# Substitutions in an antibody Fv against a haloacid dehalogenase-like hydrolase

The starting design is an antibody Fv with no reliably predicted position on its target, a haloacid dehalogenase-like hydrolase from Actinomycetota. All structures and binding outcomes here are computed, not measured.

Target sequence: MRVVVDWDGTVTETDGLHLVLLEFGDERMYDAAENRLGKDLTLHEVIALEFESVRAPLDEVIEWVRENVRVRAGFDEFASTHRPRIVSSGFHELIEPVLEREGIELDVVANRVDARPEGWHARFRSTEPCSVCGQQCKRSDVRGLDGFVYVGDGFSDRCVALAATRVFARDGLADYLESRDVPFERFNDFHELGRAL

Starting design: VH: EVQLVQSGAEVKKPGESLKISCKGSGYNILYSYIGWVRQMPGKGLEWMGMILPRNSKTYYSEKFKVQVTISADKSISTAYLQWSSLKASDTAMYYCARKSKDGFLSFDYWGQGTLVTVSS VL: DIVMTQTPLSLSVTPGQPASISCRSSQSVLVDGIINLLHWYLQKPGQSPQLLIYEASNRASGVPDRFSGSGSGTDFTLKISRVEAEDVGVYYCMQLSERPYTFGQGTKVEIK

Backbone model:
Amino acid sequence: MRVVVDWDGTVTETDGLHLVLLEFGDERMYDAAENRLGKDLTLHEVIALEFESVRAPLDEVIEWVRENVRVRAGFDEFASTHRPRIVSSGFHELIEPVLEREGIELDVVANRVDARPEGWHARFRSTEPCSVCGQQCKRSDVRGLDGFVYVGDGFSDRCVALAATRVFARDGLADYLESRDVPFERFNDFHELGRAL
Amino acid sequence: EVQLVQSGAEVKKPGESLKISCKGSGYNILYSYIGWVRQMPGKGLEWMGMILPRNSKTYYSEKFKVQVTISADKSISTAYLQWSSLKASDTAMYYCARKSKDGFLSFDYWGQGTLVTVSS
Amino acid sequence: DIVMTQTPLSLSVTPGQPASISCRSSQSVLVDGIINLLHWYLQKPGQSPQLLIYEASNRASGVPDRFSGSGSGTDFTLKISRVEAEDVGVYYCMQLSERPYTFGQGTKVEIK
Repeated sequence: MRVVVDWDGTVTETDGLHLVLLEFGDERMYDAAENRLGKDLTLHEVIALEFESVRAPLDEVIEWVRENVRVRAGFDEFASTHRPRIVSSGFHELIEPVLEREGIELDVVANRVDARPEGWHARFRSTEPCSVCGQQCKRSDVRGLDGFVYVGDGFSDRCVALAATRVFARDGLADYLESRDVPFERFNDFHELGRAL
Repeated sequence: EVQLVQSGAEVKKPGESLKISCKGSGYNILYSYIGWVRQMPGKGLEWMGMILPRNSKTYYSEKFKVQVTISADKSISTAYLQWSSLKASDTAMYYCARKSKDGFLSFDYWGQGTLVTVSS
Repeated sequence: DIVMTQTPLSLSVTPGQPASISCRSSQSVLVDGIINLLHWYLQKPGQSPQLLIYEASNRASGVPDRFSGSGSGTDFTLKISRVEAEDVGVYYCMQLSERPYTFGQGTKVEIK
């Protein structure tokens, strides 16, 4: 059965987009945008607003990410054994350097970013709203899979998790699934997760 | 095709025990809740509780919590509703239904119902 | 517990005429600010309930477009634009926003 994993906060110990925004972004812009998520702003609108406050060159941010983003224990062995597809609301430009650092090669489906001096501009892979949830979500990235395992932690994982055969969840995703009486399994690291498969 | 097939009608006396079944097919039963719904003669629908067959996690409506036991045998894709001592007031139609996890979080497929009649 | 109140409890309709059923909840069934976990079921005579409308306004597979649902929060409506003989039965609203899950009392629809 195909395994699909979220990146930020799932494979990485801490949400890497959040870490970048704390280091290079405007804290007040971040707080204002996050408070509007799921109210009057979509996930894409929130990400776009947040990253407009980032003005550092891409190379500087990539170097910082290489030094500061930690991969959750057991992922190297898990990636080798299960060959998961990474599906992320983040950016290829921030994900791929971490995979290179770890010596891991996997299929990545993510957004891209145009790192302009006046503010970063997100380039989303799709703008079409989901026919199930009405949001720009990850469900289209699993189209054609006939049963799959989903591993996630957050808001962007909610819709695709409902489509999965089996769900491993932590943090906000786990709280969401619990509140909706949707079955899932908790995990602490990829050693534990690999043993459960 | 998703199907829920329930055990046949039962005629019982007060004080007797009873266990009725709901067998699922056409989907992976382990990862979806199976709910039980009561319909008393001429009355509406009442949610009694539900179970996840994978780990037997069970929720009860408080009204039914001490009156019935909900269980499952995942090896045969079957959920159960059980009384240790039936009462005449347990006379009703009992339905099982699958809670969808895909997209709309509703009870999307229903069994055919099991009529339980309890009379002296 | 969330109380679901349907009106009317009984409805007699001339074939080809519209019908409207109201469902009100004692507290909001809107979750995540965008999803109404309110569903409509039809129980035809001698049959199991069948899903008709999910999440307030979406028709289940195979449901004719003469059925429509609307509303949000606490007030919901099911409409049948032109009632047909096969629409006879009892209509229930149901909320899944919090346990225990609860149904309305039912609305019996009959043909005059």

Numbering runs sequentially along each chain and follows no antibody scheme. Each mutant is made from, and compared with, the best design so far.

## Heavy-chain Tyr33→Phe and light-chain Arg99→Asn

These substitutions remove a hydroxyl from CDR-H1 and a positive charge from CDR-L3. Neither original residue has dependable contacts. Under the pair, predicted affinity moves downward. The mutant also lacks a reliable pose, so contacts cannot explain the loss.

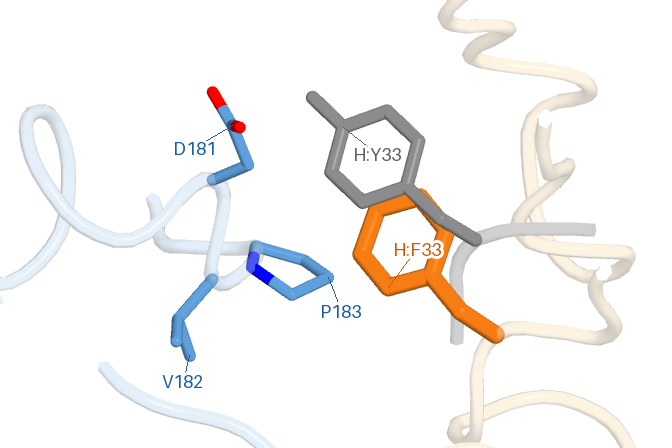
Heavy-chain Tyr33→Phe beside target Asp181, Val182 and Pro183, with the old side chain gray, the new one orange and target residues blue. Each close-up shows one of several predicted models, with close polar atoms joined by dashes; the text follows the consensus of the predictions, so the two can differ.

## Light-chain Ile34→Leu and Arg99→Pro

Leucine shifts a side-chain branch in CDR-L1, while proline restricts the CDR-L3 backbone. Modelled binding deteriorates after these substitutions. The Fv's placement stays uncertain, and the two effects cannot be separated.

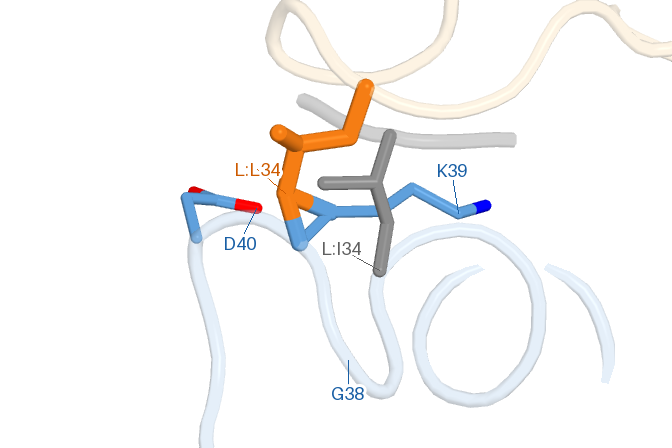
Light-chain Ile34→Leu near target Gly38, Lys39 and Asp40, with the earlier binder superposed on the mutant's pose.

## Heavy-chain Asp102→Glu

This CDR-H3 substitution keeps the negative charge and adds a methylene group. For this mutant, computed affinity declines. No trustworthy interface emerges to show why.

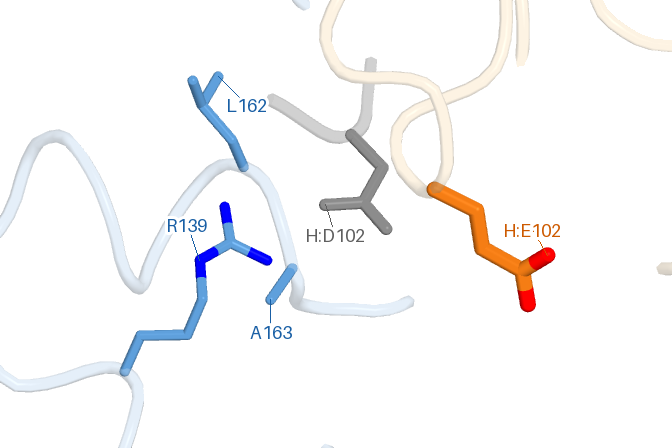
Heavy-chain Asp102→Glu with target Arg139, Leu162 and Ala163.

## Heavy-chain Leu52→Ile and Lys101→Val

Both substitutions introduce β-branched side chains, in CDR-H2 and CDR-H3 respectively, and the second removes a charge. With them, expected affinity moves downward. The pose remains unresolved, as does the cause.

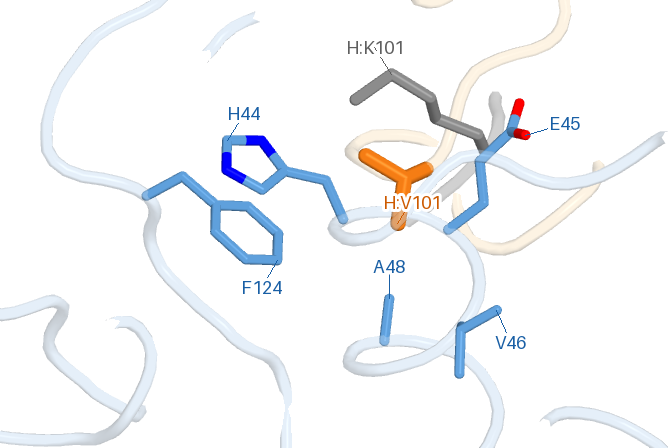
Heavy-chain Lys101→Val near target His44, Glu45, Val46 and Phe124, with the earlier binder superposed on the mutant's pose.

## Heavy-chain Gly103→Pro and light-chain Leu37→Pro

Prolines replace a flexible glycine in CDR-H3 and a hydrophobic leucine in CDR-L1. Predicted binding deteriorates after the exchange. Either proline might distort its loop, but there is no dependable complex against which to check that idea.

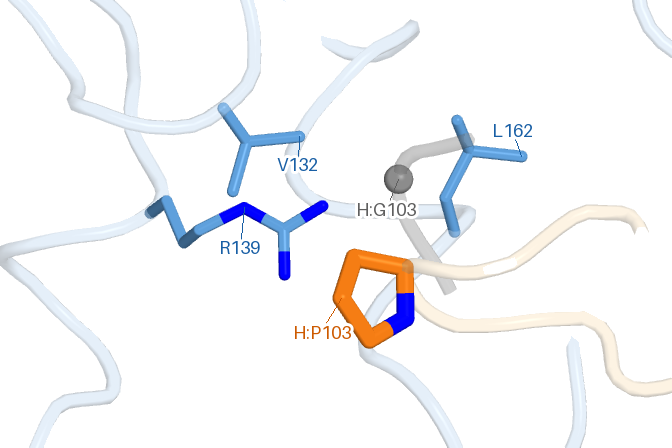
Heavy-chain Gly103→Pro with target Val132, Arg139 and Leu162.

## Heavy-chain Asp102→Phe and light-chain Val31→Gln

An aromatic ring replaces an acid in CDR-H3, and a polar amide replaces a small hydrophobic group in CDR-L1. For this mutant, modelled affinity declines. Neither new residue has a clear partner that would account for it.

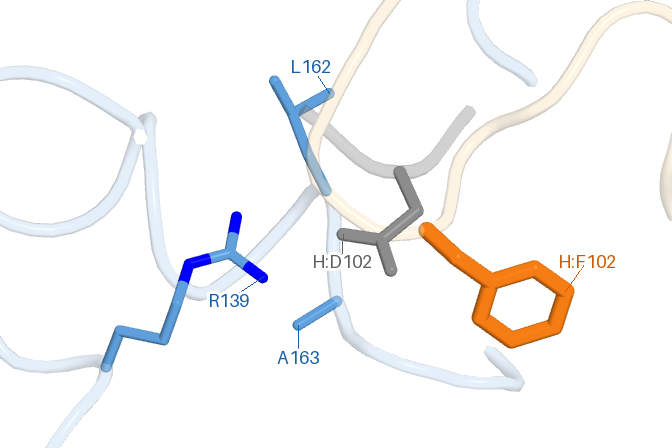
Heavy-chain Asp102→Phe with target Arg139, Leu162 and Ala163.

## Heavy-chain Ser32→Asp and light-chain Tyr101→Thr

CDR-H1 takes on a negative charge, while CDR-L3 trades an aromatic side chain for a short polar one. Under these substitutions, computed affinity falls. The Fv still finds no definite site, leaving the reason open.

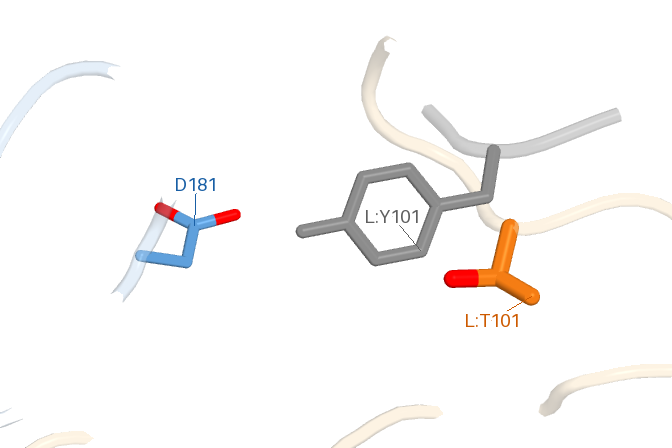
Light-chain Tyr101→Thr with target Asp181.

## Heavy-chain Gly103→Asn

Asparagine puts an amide side chain where CDR-H3 has none. Binding is predicted to deteriorate, again without a settled pose. Both mutants that replace this glycine fare worse, which may reflect a need for backbone freedom, although the proline mutant carries a second substitution.

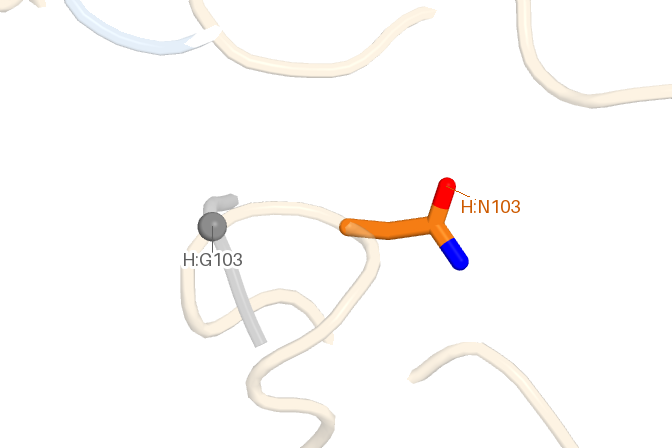
Heavy-chain Gly103→Asn, with the earlier binder superposed on the mutant's pose and no target residue close enough to draw.

## Heavy-chain Asp102→Gly

Glycine removes the acidic side chain and loosens the CDR-H3 backbone. For this mutant, predicted affinity declines, with no reliable contacts to interpret. The starting design remains the best design so far.

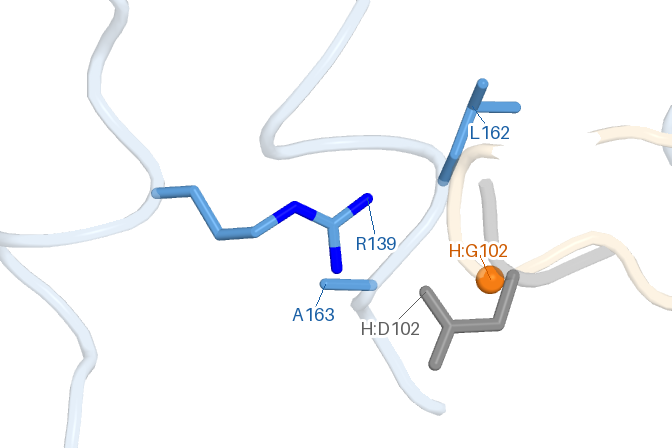
Heavy-chain Asp102→Gly with target Arg139, Leu162 and Ala163.

## Heavy-chain Ser106→Pro and light-chain Ile34→Gln

Proline enters CDR-H3 and glutamine enters CDR-L1, replacing residues with no established partners. Under this pair, predicted affinity moves sharply upward, and both substitutions are carried forward.

The Fv now has a defined pose around the target loop containing Asp181. Heavy-chain Pro106 makes no persistent target contact, and light-chain Gln34 only grazes target Cys133, Gly134 and Gln135. Proline may hold CDR-H3 in a useful shape, or glutamine may suit the interface rim better than isoleucine. Neither is tested alone, so the gain belongs to the pair.

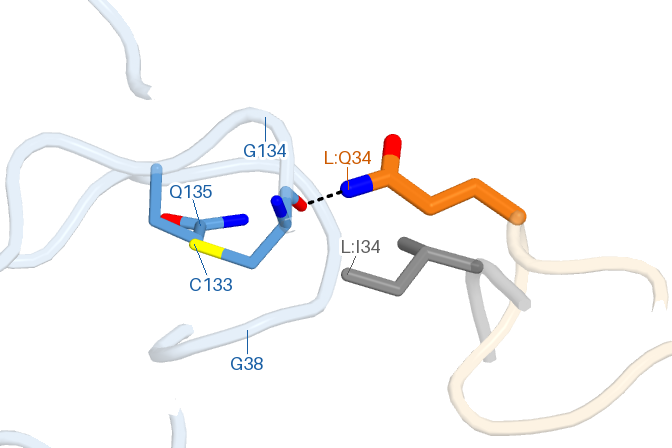
Light-chain Ile34→Gln with target Gly38, Cys133, Gly134 and Gln135.

## Heavy-chain Lys99→Tyr and Leu105→Val

In CDR-H3, Lys99 lightly touches target Arg180 and Asp181, while Leu105 rests against target Val182. Modelled binding deteriorates greatly after these substitutions, and neither is kept.

The defined pose is lost. Tyrosine removes a positive charge near an acid, and valine may be too short to preserve the hydrophobic contact. Either could be responsible.

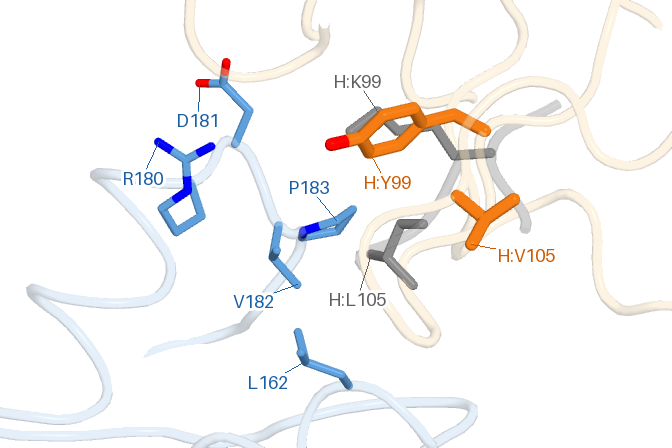
Heavy-chain Lys99→Tyr and Leu105→Val with target Leu162 and Arg180 through Pro183.

## Heavy-chain Tyr33→Met and Lys101→Gly

Tyr33 in CDR-H1 lies against target Asp181 and Pro183, while Lys101 in CDR-H3 brushes target Leu162, Ala163 and Thr165. For this mutant, computed affinity declines steeply, and the best design so far is unchanged.

The Fv can no longer be placed with confidence. Aromatic rings stack well on proline, so flexible methionine may be a poor replacement, though this mutant alone cannot separate the substitutions.

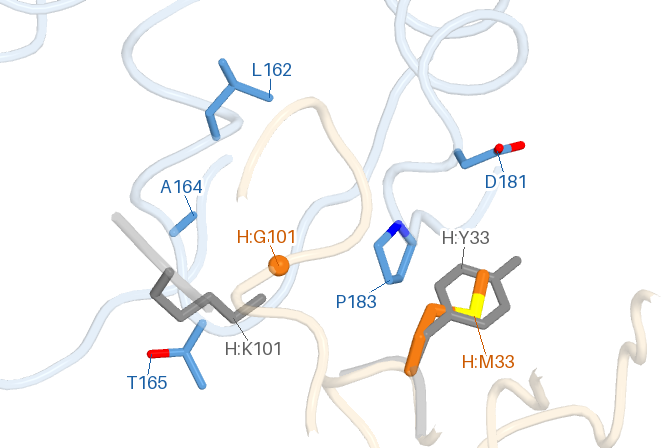
Heavy-chain Tyr33→Met and Lys101→Gly, superposed on the earlier design's pose, with target Leu162, Thr165, Asp181 and Pro183.

## Heavy-chain Lys101→Gly

Here the only change is removal of the lysine side chain that skims target Leu162, Ala163 and Thr165. Under this substitution, expected affinity moves upward, and the mutant becomes the best design so far.

Gly101 has no lasting target contact, but heavy-chain Lys99 gains a hydrogen bond to the backbone of target Asp181. Glycine plausibly lets CDR-H3 settle into a better fit. The result also points to Tyr33→Met as the likely cause of the preceding loss.

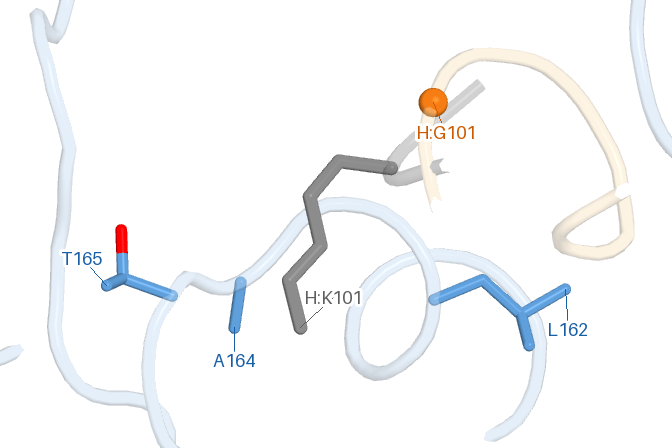
Heavy-chain Lys101→Gly with target Leu162, Ala164 and Thr165.

## Heavy-chain Tyr31→Phe and light-chain Val31→Asp

Heavy-chain Tyr31 in CDR-H1 both lies against and hydrogen-bonds to Arg166 on a target strand. Light-chain Val31 in CDR-L1 leans on Arg180 in a target helix. Predicted binding deteriorates severely after the substitutions, which are dropped.

No dependable pose survives. Phenylalanine lacks the hydrogen-bonding hydroxyl, and aspartate, although opposite in charge to arginine, may be costly to bury where valine sits. Their shares of the loss are unknown.

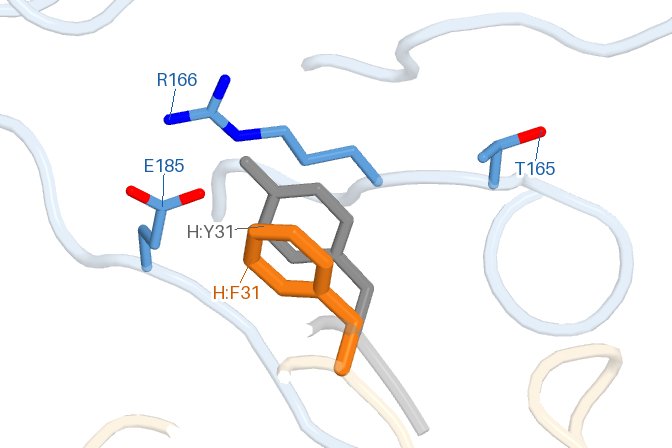
Heavy-chain Tyr31→Phe with target Thr165, Arg166 and Glu185.

## Heavy-chain Tyr33→Trp and Arg54→Lys

Tyr33 sits against target Pro183. Arg54 in CDR-H2 hydrogen-bonds to the backbone of target Phe184 and lies along target Glu185. For this mutant, modelled affinity declines sharply, and neither substitution is retained.

The placement becomes uncertain even though aromatic character and charge are preserved. Tryptophan may be too bulky, or lysine may fail to reproduce arginine's reach and hydrogen-bond geometry.

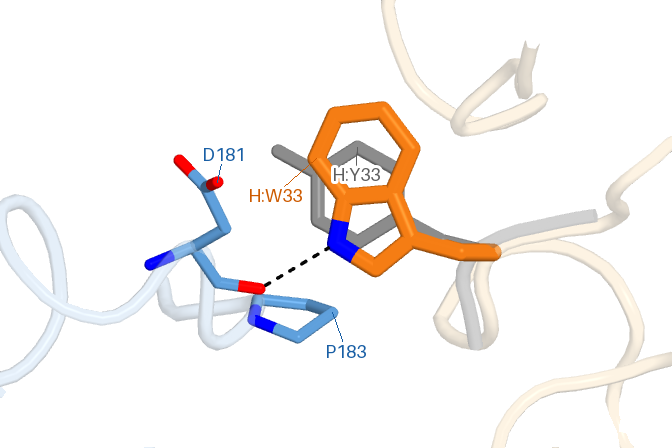
Heavy-chain Tyr33→Trp with target Asp181 and Pro183.

## Heavy-chain Tyr59→Lys and Asp102→Glu

Tyr59 in CDR-H2 makes only glancing contact with target Glu178 and Asp181, and Asp102 in CDR-H3 has no consistent target partner. Under this pair, predicted affinity moves upward, and both substitutions are kept.

Lys59 forms salt bridges with both target acids, while Glu102 makes no stable target contact. Charge pairing is the likelier explanation, especially as Asp102→Glu alone is unfavorable in the starting design. That background differs, however, and no mutant isolates Lys59.

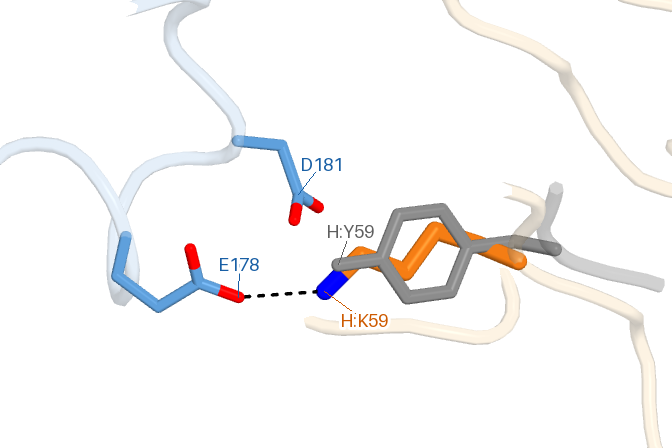
Heavy-chain Tyr59→Lys with target Glu178 and Asp181.

## The resulting design

The best design overall carries heavy-chain Tyr59→Lys, Lys101→Gly, Asp102→Glu and Ser106→Pro, plus light-chain Ile34→Gln. Its predicted binding is far better than that of the starting design, and its interface is modelled with confidence.

Final sequence: VH: EVQLVQSGAEVKKPGESLKISCKGSGYNILYSYIGWVRQMPGKGLEWMGMILPRNSKTKYSEKFKVQVTISADKSISTAYLQWSSLKASDTAMYYCARKSGEGFLPFDYWGQGTLVTVSS VL: DIVMTQTPLSLSVTPGQPASISCRSSQSVLVDGQINLLHWYLQKPGQSPQLLIYEASNRASGVPDRFSGSGSGTDFTLKISRVEAEDVGVYYCMQLSERPYTFGQGTKVEIK

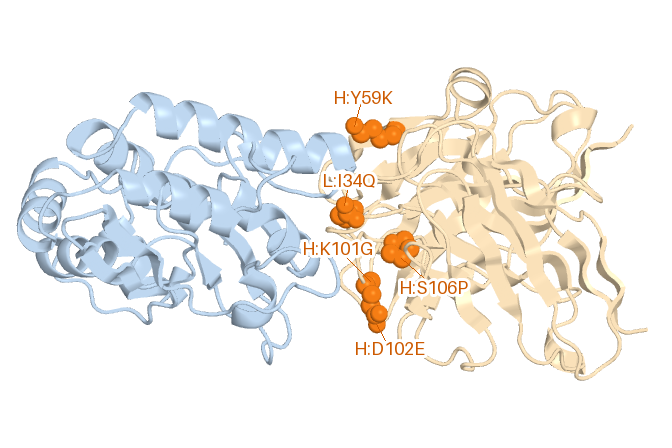
The whole final complex, with the target pale blue, the binder pale orange and side chains that differ from the start as orange spheres.

## What this target wants from a binder

The predictions favor positive side chains facing the target's acidic patch. Heavy-chain Lys57 and Lys59 pair with target Glu178, and heavy-chain Arg54 pairs with target Glu185 while bonding to the Phe184 backbone. Target Asp181 is the hub, with salt bridges to heavy-chain Lys59 and light-chain Arg99, hydrogen bonds to heavy-chain Lys99 and light-chain Tyr101, and packing from heavy-chain Met50.

Around these charges, the models favor closely fitted aromatic and aliphatic groups. Heavy-chain Tyr33 and Leu52 cover target Pro183, while heavy-chain Phe104 and Leu105 together cover target Val132, Leu162 and Val182. Heavy-chain Tyr31 offers target Arg166 both packing and a hydrogen bond. Light-chain Val31 and the backbone of light-chain Ser97 meet target Arg180, and light-chain Asp32 hydrogen-bonds to target Tyr176.

Loop shape appears to matter too. The predictions favor heavy-chain Gly101, and heavy-chain Pro106 together with light-chain Gln34, despite little direct contact. They disfavor replacing heavy-chain Tyr33 with methionine and, more broadly, disturbing residues already fitted closely against the target, where even a conservative pair of substitutions can cost the modelled pose.